# Shaping a minibinder against a lamprey IAP repeat protein

The surface we looked at was built from helices. It offered a strip of leucine, valine, phenylalanine and alanine side chains, with glutamates, arginines and a histidine set among them. It belonged to baculoviral IAP repeat-containing protein 5.2-like from lampreys (Petromyzontidae), and our sequence may be just one domain of that protein.

Here is the target: MAMGVLSLREFATGAEFYEESRRAESFAASARDGGWDPAQMAAAGFVCLEQQQPGVDVTARCFFCLLEVRGWISGDDPRQVHALRSPACAFLALRTPYAILPVEEFLRLELQRAHNYVREMERRFLHEFMDSAATVRLHMERFIR

And here is the starting binder, 63 residues long: MSVFYFAKKAAKIIKEEAGDGEEGKFLKEFFYEMLADFLEDEYGADDKETKKAIKYLKKELLS

This is the structural model for those sequences.
Amino acid sequence: MAMGVLSLREFATGAEFYEESRRAESFAASARDGGWDPAQMAAAGFVCLEQQQPGVDVTARCFFCLLEVRGWISGDDPRQVHALRSPACAFLALRTPYAILPVEEFLRLELQRAHNYVREMERRFLHEFMDSAATVRLHMERFIR
Amino acid sequence: MSVFYFAKKAAKIIKEEAGDGEEGKFLKEFFYEMLADFLEDEYGADDKETKKAIKYLKKELLS
């Protein structure tokens, strides 16, 4: 399925973000103007999505469950925000560093992460389809008027 | 842990976690390919136990 190919690439490159240092590095280019802390963001599982301007609202996304959070304000606790908004995230529930997990348990994580990527790509496809349908409906309304 | 014993446990986990339906079928195929590549890289494509493990994985995940 075509959506699966896009999901596989994103899934594969996302694996580097099991490393907290790689997550922290994603925030290095962002201007820190909102009272958020890159180290706390990374510790909570977040990576920085592209930020277009320094001082503009940063969008953080969990590499595992794909939760996206914007509107960060001073005093926000990234781990608490993550737990509140995505309580089923298996990465957030992890008690053992991923690097020393038994291989069976890591495989279970990877399958759950893969499910998350597939479902997110399906959601993105549906959203794009609905936006296209709205555009077609507007064109039809112009013809009827 | 032997390569074949790992393959048996991996197949069980993949079948449990991938589920059924089209999504499950896709995930079984994806993880089969990943594991086959991993085992060949780690133990050698000509290793007898590795070939047996990959054949077992193919049967369990792709049939």

Every structure and every verdict on binding came from computation, and none from measurement. A script chose the mutations, and each candidate was compared with the best design so far, which I'll call the template.

At the outset, the binder's first helix lay along target Val103, Glu104, Leu107, Arg108 and Leu111. Its second helix shared some of that stretch and also covered target Leu8, Phe11, Ala114, His115 and Val118.

## Glu23→His

With Glu23→His, the predicted association with the target deteriorated sharply. In the binder's second helix, Glu23 had hydrogen-bonded to target His115, rested against His115 and Val118, and formed a salt bridge with Arg119, though it also sat near the like-charged Glu122. The histidine candidate could not be placed reliably. Histidine is mostly neutral, so losing the salt bridge may have cost more than easing the repulsion gained. We kept the starting design.

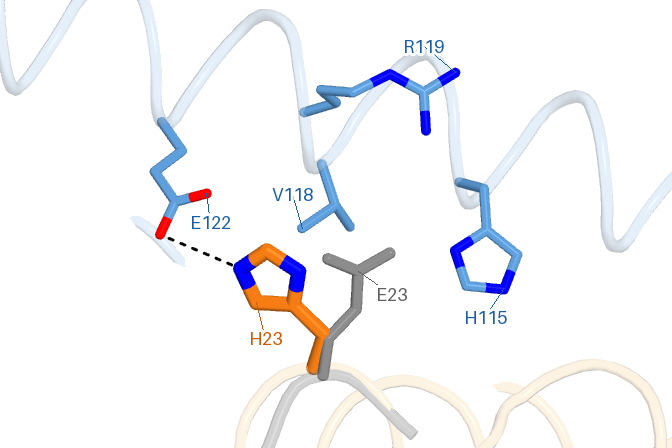
Binder Glu23→His is shown near target His115, Val118, Arg119 and Glu122, with the old side chain gray, the new one orange and target residues blue. Dashes in these pictures mark polar contacts in a single prediction; a bond that most other predictions lack is treated as absent in the text.

## Ala18→Leu

Against the template, Ala18→Leu likely won on predicted binding. From the loop between the binder's first two helices, alanine had only grazed target Leu111 and His115. Leucine was long enough to settle against Leu111, plausibly burying more nonpolar surface.

The rest of the interface shifted too. Binder Glu23 gained contact with target Leu8, Leu27 with Phe11, and Phe30 with Ala12. Meanwhile, binder Ile14 left target Leu111, Glu16 lost its salt bridge to Arg108, and Glu17 no longer leaned on that arginine. The benefit may therefore have reflected the whole adjustment. This candidate became the template.

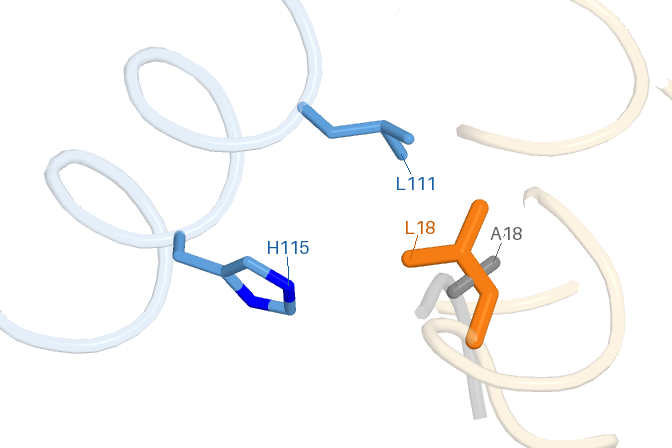
Ala18→Leu is shown beside target Leu111 and His115, with the old binder laid onto the new pose.

## Phe38→Tyr

Predicted engagement of the target intensified with Phe38→Tyr. This position in the binder's second helix lay against target Val103 both before and after. Tyrosine kept the ring and added a hydroxyl, but no new partner appeared, so the contacts did not explain the gain. We carried Tyr38 forward alongside Leu18.

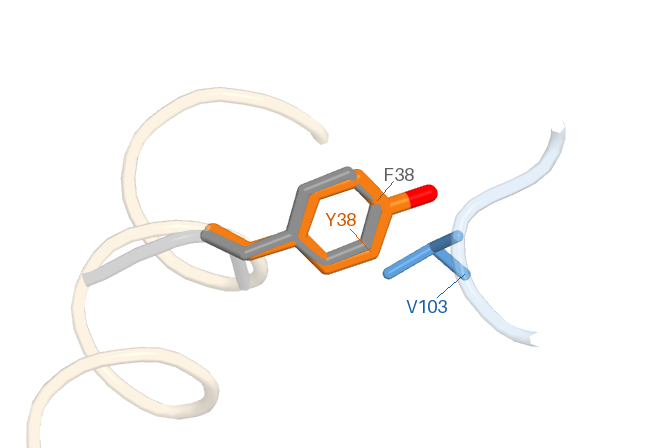
Phe38→Tyr is shown next to target Val103.

## Phe26→His

Next came Phe26→His, which badly hurt predicted binding. From the binder's second helix, Phe26 had covered target Leu8, Arg9 and Ala12. With histidine there, no dependable pose emerged. I would infer that this patch needed a broad hydrophobic face, which a smaller, more polar ring could not supply. Phe26 stayed.

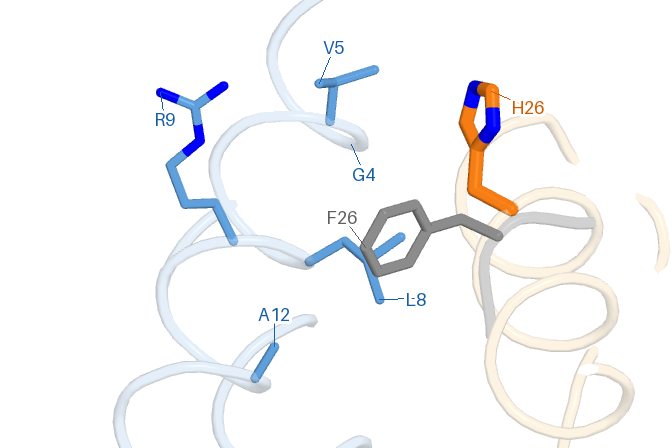
Phe26→His is shown with target Gly4, Val5, Leu8, Arg9 and Ala12.

## Phe31→Leu

With Phe31→Leu, the modelled association fell away steeply. Phe31, also in the binder's second helix, had nestled among target Leu107, Glu110, Leu111 and Ala114, near the middle of the interface. The leucine candidate had no trustworthy placement. Leucine is hydrophobic too, but it is smaller and branched, so size and shape probably mattered here. The template was unchanged.

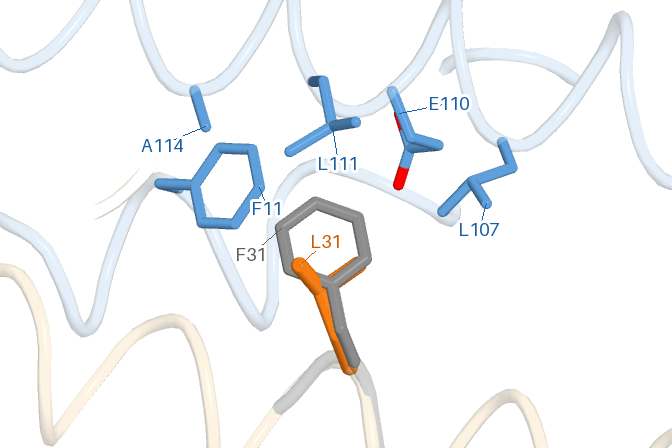
Phe31→Leu is shown among target Phe11, Leu107, Glu110, Leu111 and Ala114, with the variant laid onto the earlier design's pose.

## Phe31→Tyr

Set against the template, Phe31→Tyr likely lost on predicted binding, and by a wide margin. Tyrosine still touched target Leu107, Glu110 and Leu111, and even hydrogen-bonded to the backbone of Glu110, but it gave up Ala114. Perhaps making room for the hydroxyl disturbed a close fit. Notice that the same substitution had been favored at position 38, and that a new hydrogen bond did not guarantee a better candidate. We kept Phe31.

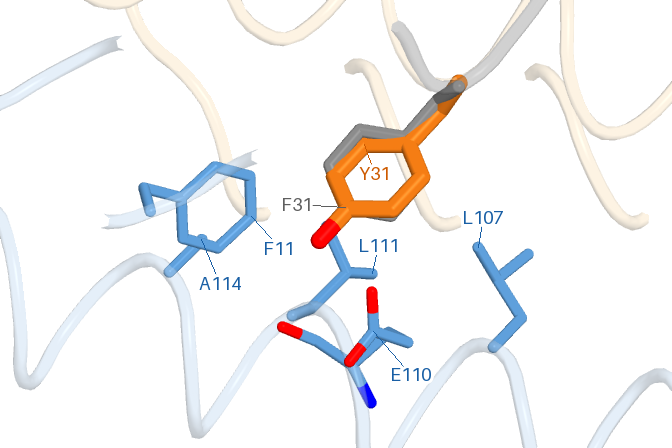
Phe31→Tyr is shown among target Phe11, Leu107, Glu110, Leu111 and Ala114.

## Glu17→Arg

Computed engagement by the Glu17→Arg candidate waned. In the binder's first helix, Glu17 had rested on target Leu111. Arginine kept that contact and added packing and a backbone hydrogen bond with His115, but it also brought positive charge close to target Arg108. That repulsion may have outweighed the additions, and the mutation was dropped.

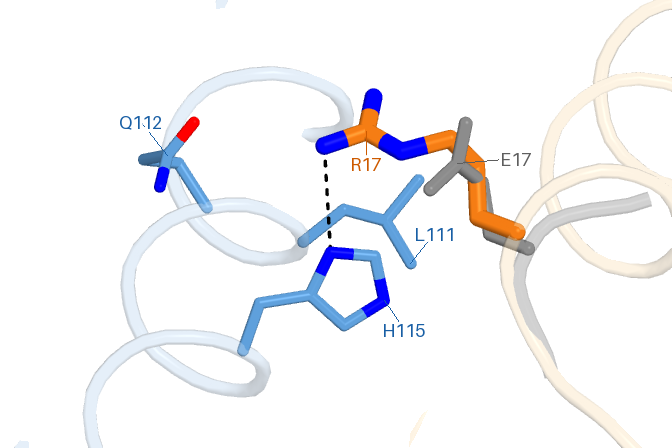
Glu17→Arg is shown near target Leu111, Gln112 and His115.

## Phe31→Gly

We then evaluated Phe31→Gly, which did heavy damage to predicted binding. The ring that had met target Leu107, Glu110, Leu111 and Ala114 was gone, and the binder's position became uncertain. Glycine presumably left a cavity, and its flexibility may also have loosened the helix. The template stood.

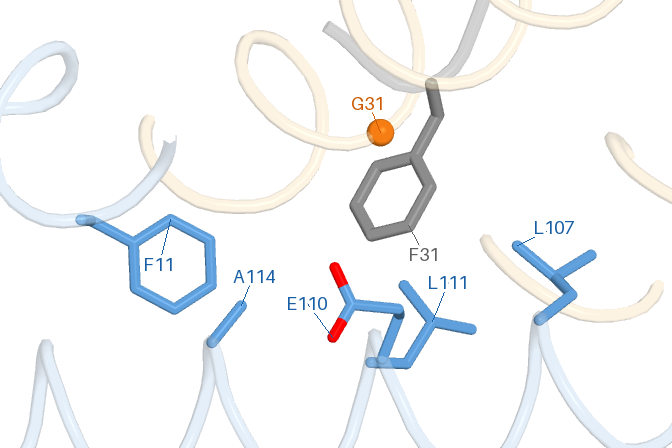
Phe31→Gly is shown with target Phe11, Leu107, Glu110, Leu111 and Ala114.

## Ile14→Glu

With Ile14→Glu, the predicted association worsened greatly. Ile14, in the binder's first helix, had pressed against target Leu107, whereas the glutamate candidate found no convincing pose. Burying a carboxylate against a leucine means stripping away its water without offering a polar partner, which was a plausible cause here. Ile14 remained.

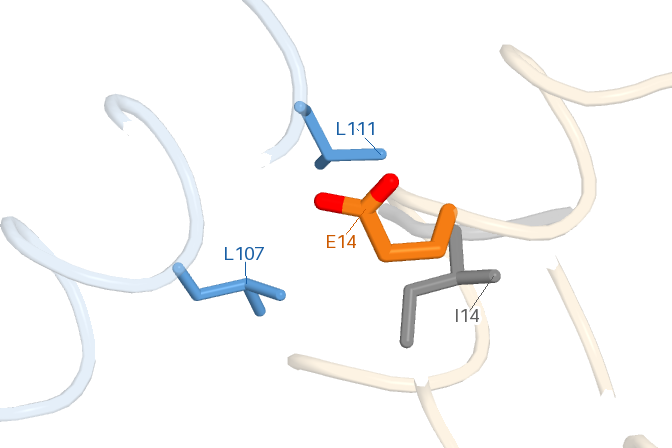
Ile14→Glu is shown beside target Leu107 and Leu111, with the variant laid onto the earlier design's pose.

## Phe31→Ser

Compared with the template, Phe31→Ser likely lost heavily on predicted binding. Again no reliable complex emerged. Small, polar serine could hardly have replaced the ring's contacts with target Leu107, Glu110, Leu111 and Ala114. Taken with leucine, tyrosine and glycine, it suggested a site closely matched to phenylalanine, which we retained.

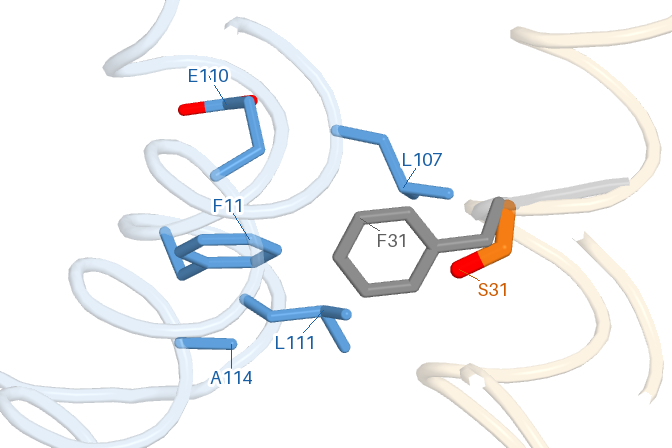
Phe31→Ser is shown among target Phe11, Leu107, Glu110, Leu111 and Ala114, with the variant laid onto the earlier design's pose.

## Glu23→Phe

Modelled engagement waned drastically with Glu23→Phe. In the current template, binder Glu23 touched target Leu8 and remained near Glu122, without its original salt bridge to Arg119. Phenylalanine kept Leu8, reached Val118 and Met121, and removed the like-charge pairing. All of that sounded helpful, so the contacts left the loss unexplained. We kept the glutamate.

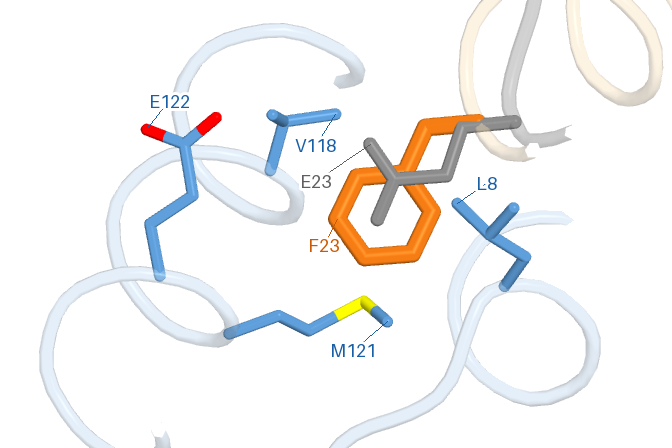
Glu23→Phe is shown with target Leu8, Val118, Met121 and Glu122.

## Ile13→Tyr

We evaluated Ile13→Tyr, and it hurt predicted binding severely. In the binder's first helix, Ile13 had lain against target Arg108, and tyrosine touched both Arg108 and Leu111. Nearby, binder Phe6 picked up contact with target Glu104, while Lys9 stopped packing against it. The bulky ring may have nudged the helix into a poorer position, although those changes did not establish it. Ile13 stayed.

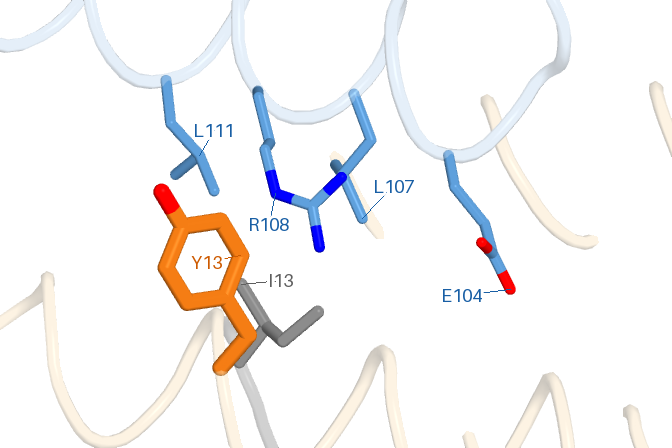
Ile13→Tyr is shown near target Glu104, Leu107, Arg108 and Leu111.

## Glu23→Met

With Glu23→Met, the computed association declined steeply. Methionine traded the glutamate's contact with target Leu8 for Val118 and Met121, and no longer set a charge against Glu122. Histidine, phenylalanine and methionine had all removed a negative charge, so perhaps that charge mattered in a way the template's close contacts did not reveal. Glu23 was retained.

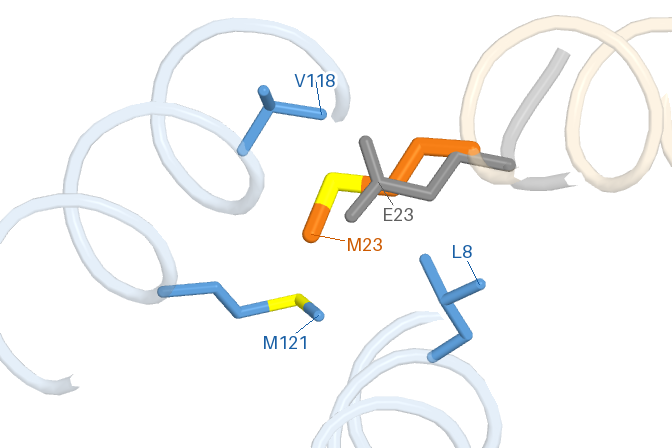
Glu23→Met is shown with target Leu8, Val118 and Met121.

## Ser63→Asn

Against the template, Ser63→Asn likely tied on predicted binding. At the binder's C-terminal tip, neither residue made lasting contact with the target, so exchanging small polar side chains presumably mattered little. We did not adopt it.

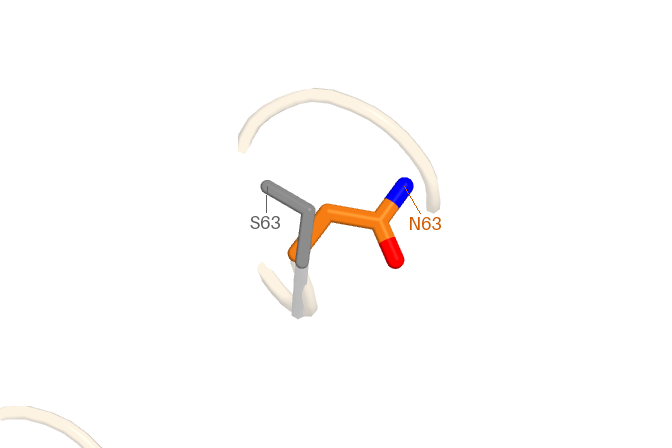
Ser63→Asn is shown with no target residue close enough to draw.

## Ala10→Leu

Predicted engagement by the Ala10→Leu candidate strengthened. From the binder's first helix, alanine had only brushed target Leu107. Leucine packed against both Leu107 and Glu104, while binder Lys9 ceased to pack on Glu104. As at position 18, a longer nonpolar side chain seemed to fill space that alanine had left open. This became the new template.

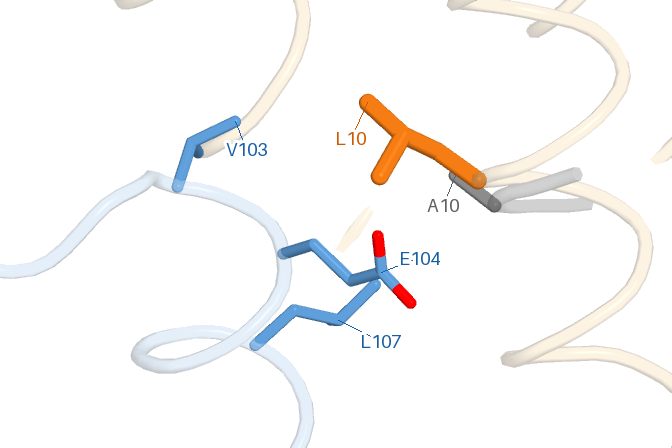
Ala10→Leu is shown beside target Val103, Glu104 and Leu107.

## Lys25→Arg

We evaluated Lys25→Arg, which neither helped nor hurt predicted binding appreciably. Although it sat in the binder's second helix, position 25 had no consistent target partner with either side chain, and its positive charge was preserved. The template kept its lysine.

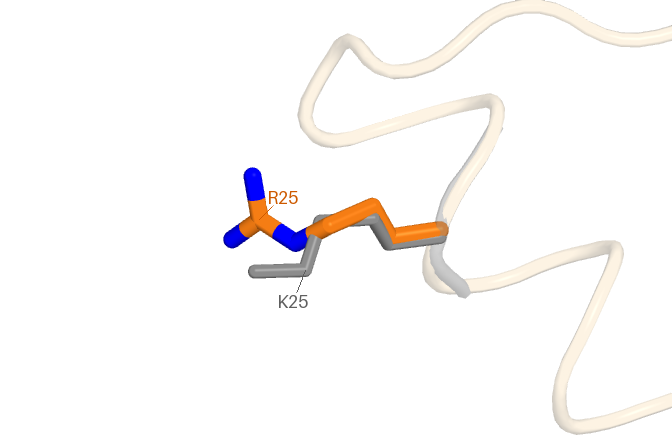
Lys25→Arg is shown with no target residue near enough to draw.

## The overall best design

The best design carried Ala10→Leu + Ala18→Leu + Phe38→Tyr. It was predicted to bind far better than the start, and its interface was modelled with confidence.

Here is its sequence: MSVFYFAKKLAKIIKEELGDGEEGKFLKEFFYEMLADYLEDEYGADDKETKKAIKYLKKELLS

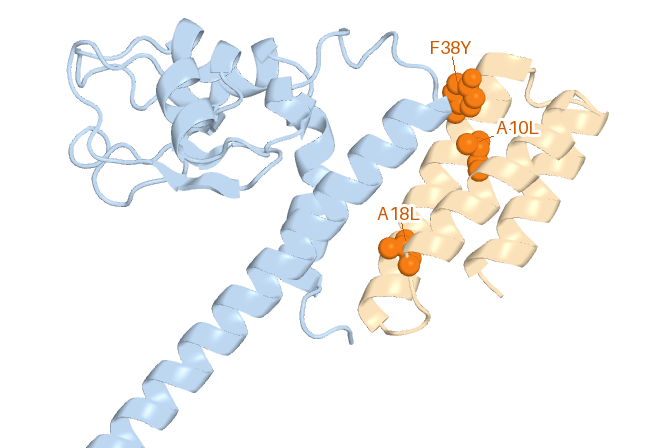
The whole final complex is shown with the target pale blue, the binder pale orange and the side chains that differ from the start as orange spheres.

## What this target wants from a binder

The predictions favored close hydrophobic coverage of target Leu107 and Leu111. Binder Phe31 was central to that, supported by Ile14 and by leucine in place of alanine at positions 10 and 18. Binder Ile13 and Met34 also met Leu107. On the patch formed by target Leu8, Phe11 and Ala12, binder Phe26 was favored over histidine, with Leu27 and Phe30 alongside it, though those two were never varied. At target Val103, next to binder Phe6, position 38 did better with tyrosine than with phenylalanine.

Around this core, the predictions favored glutamate at binder positions 17 and 23. In the final model, Glu17 hydrogen-bonded to target His115, and the untested Lys9 formed a salt bridge with target Glu104. Binder positions 25 and 63 each tolerated a conservative swap.

The predictions argued against any of the tested replacements for binder Phe31, a charge at 14, a polar ring at 26, a bulky ring at 13, and an arginine at 17 near target Arg108. They also argued against giving up Glu23, even for extra nonpolar contacts. Added bulk was favored where an alanine had only just reached a target leucine.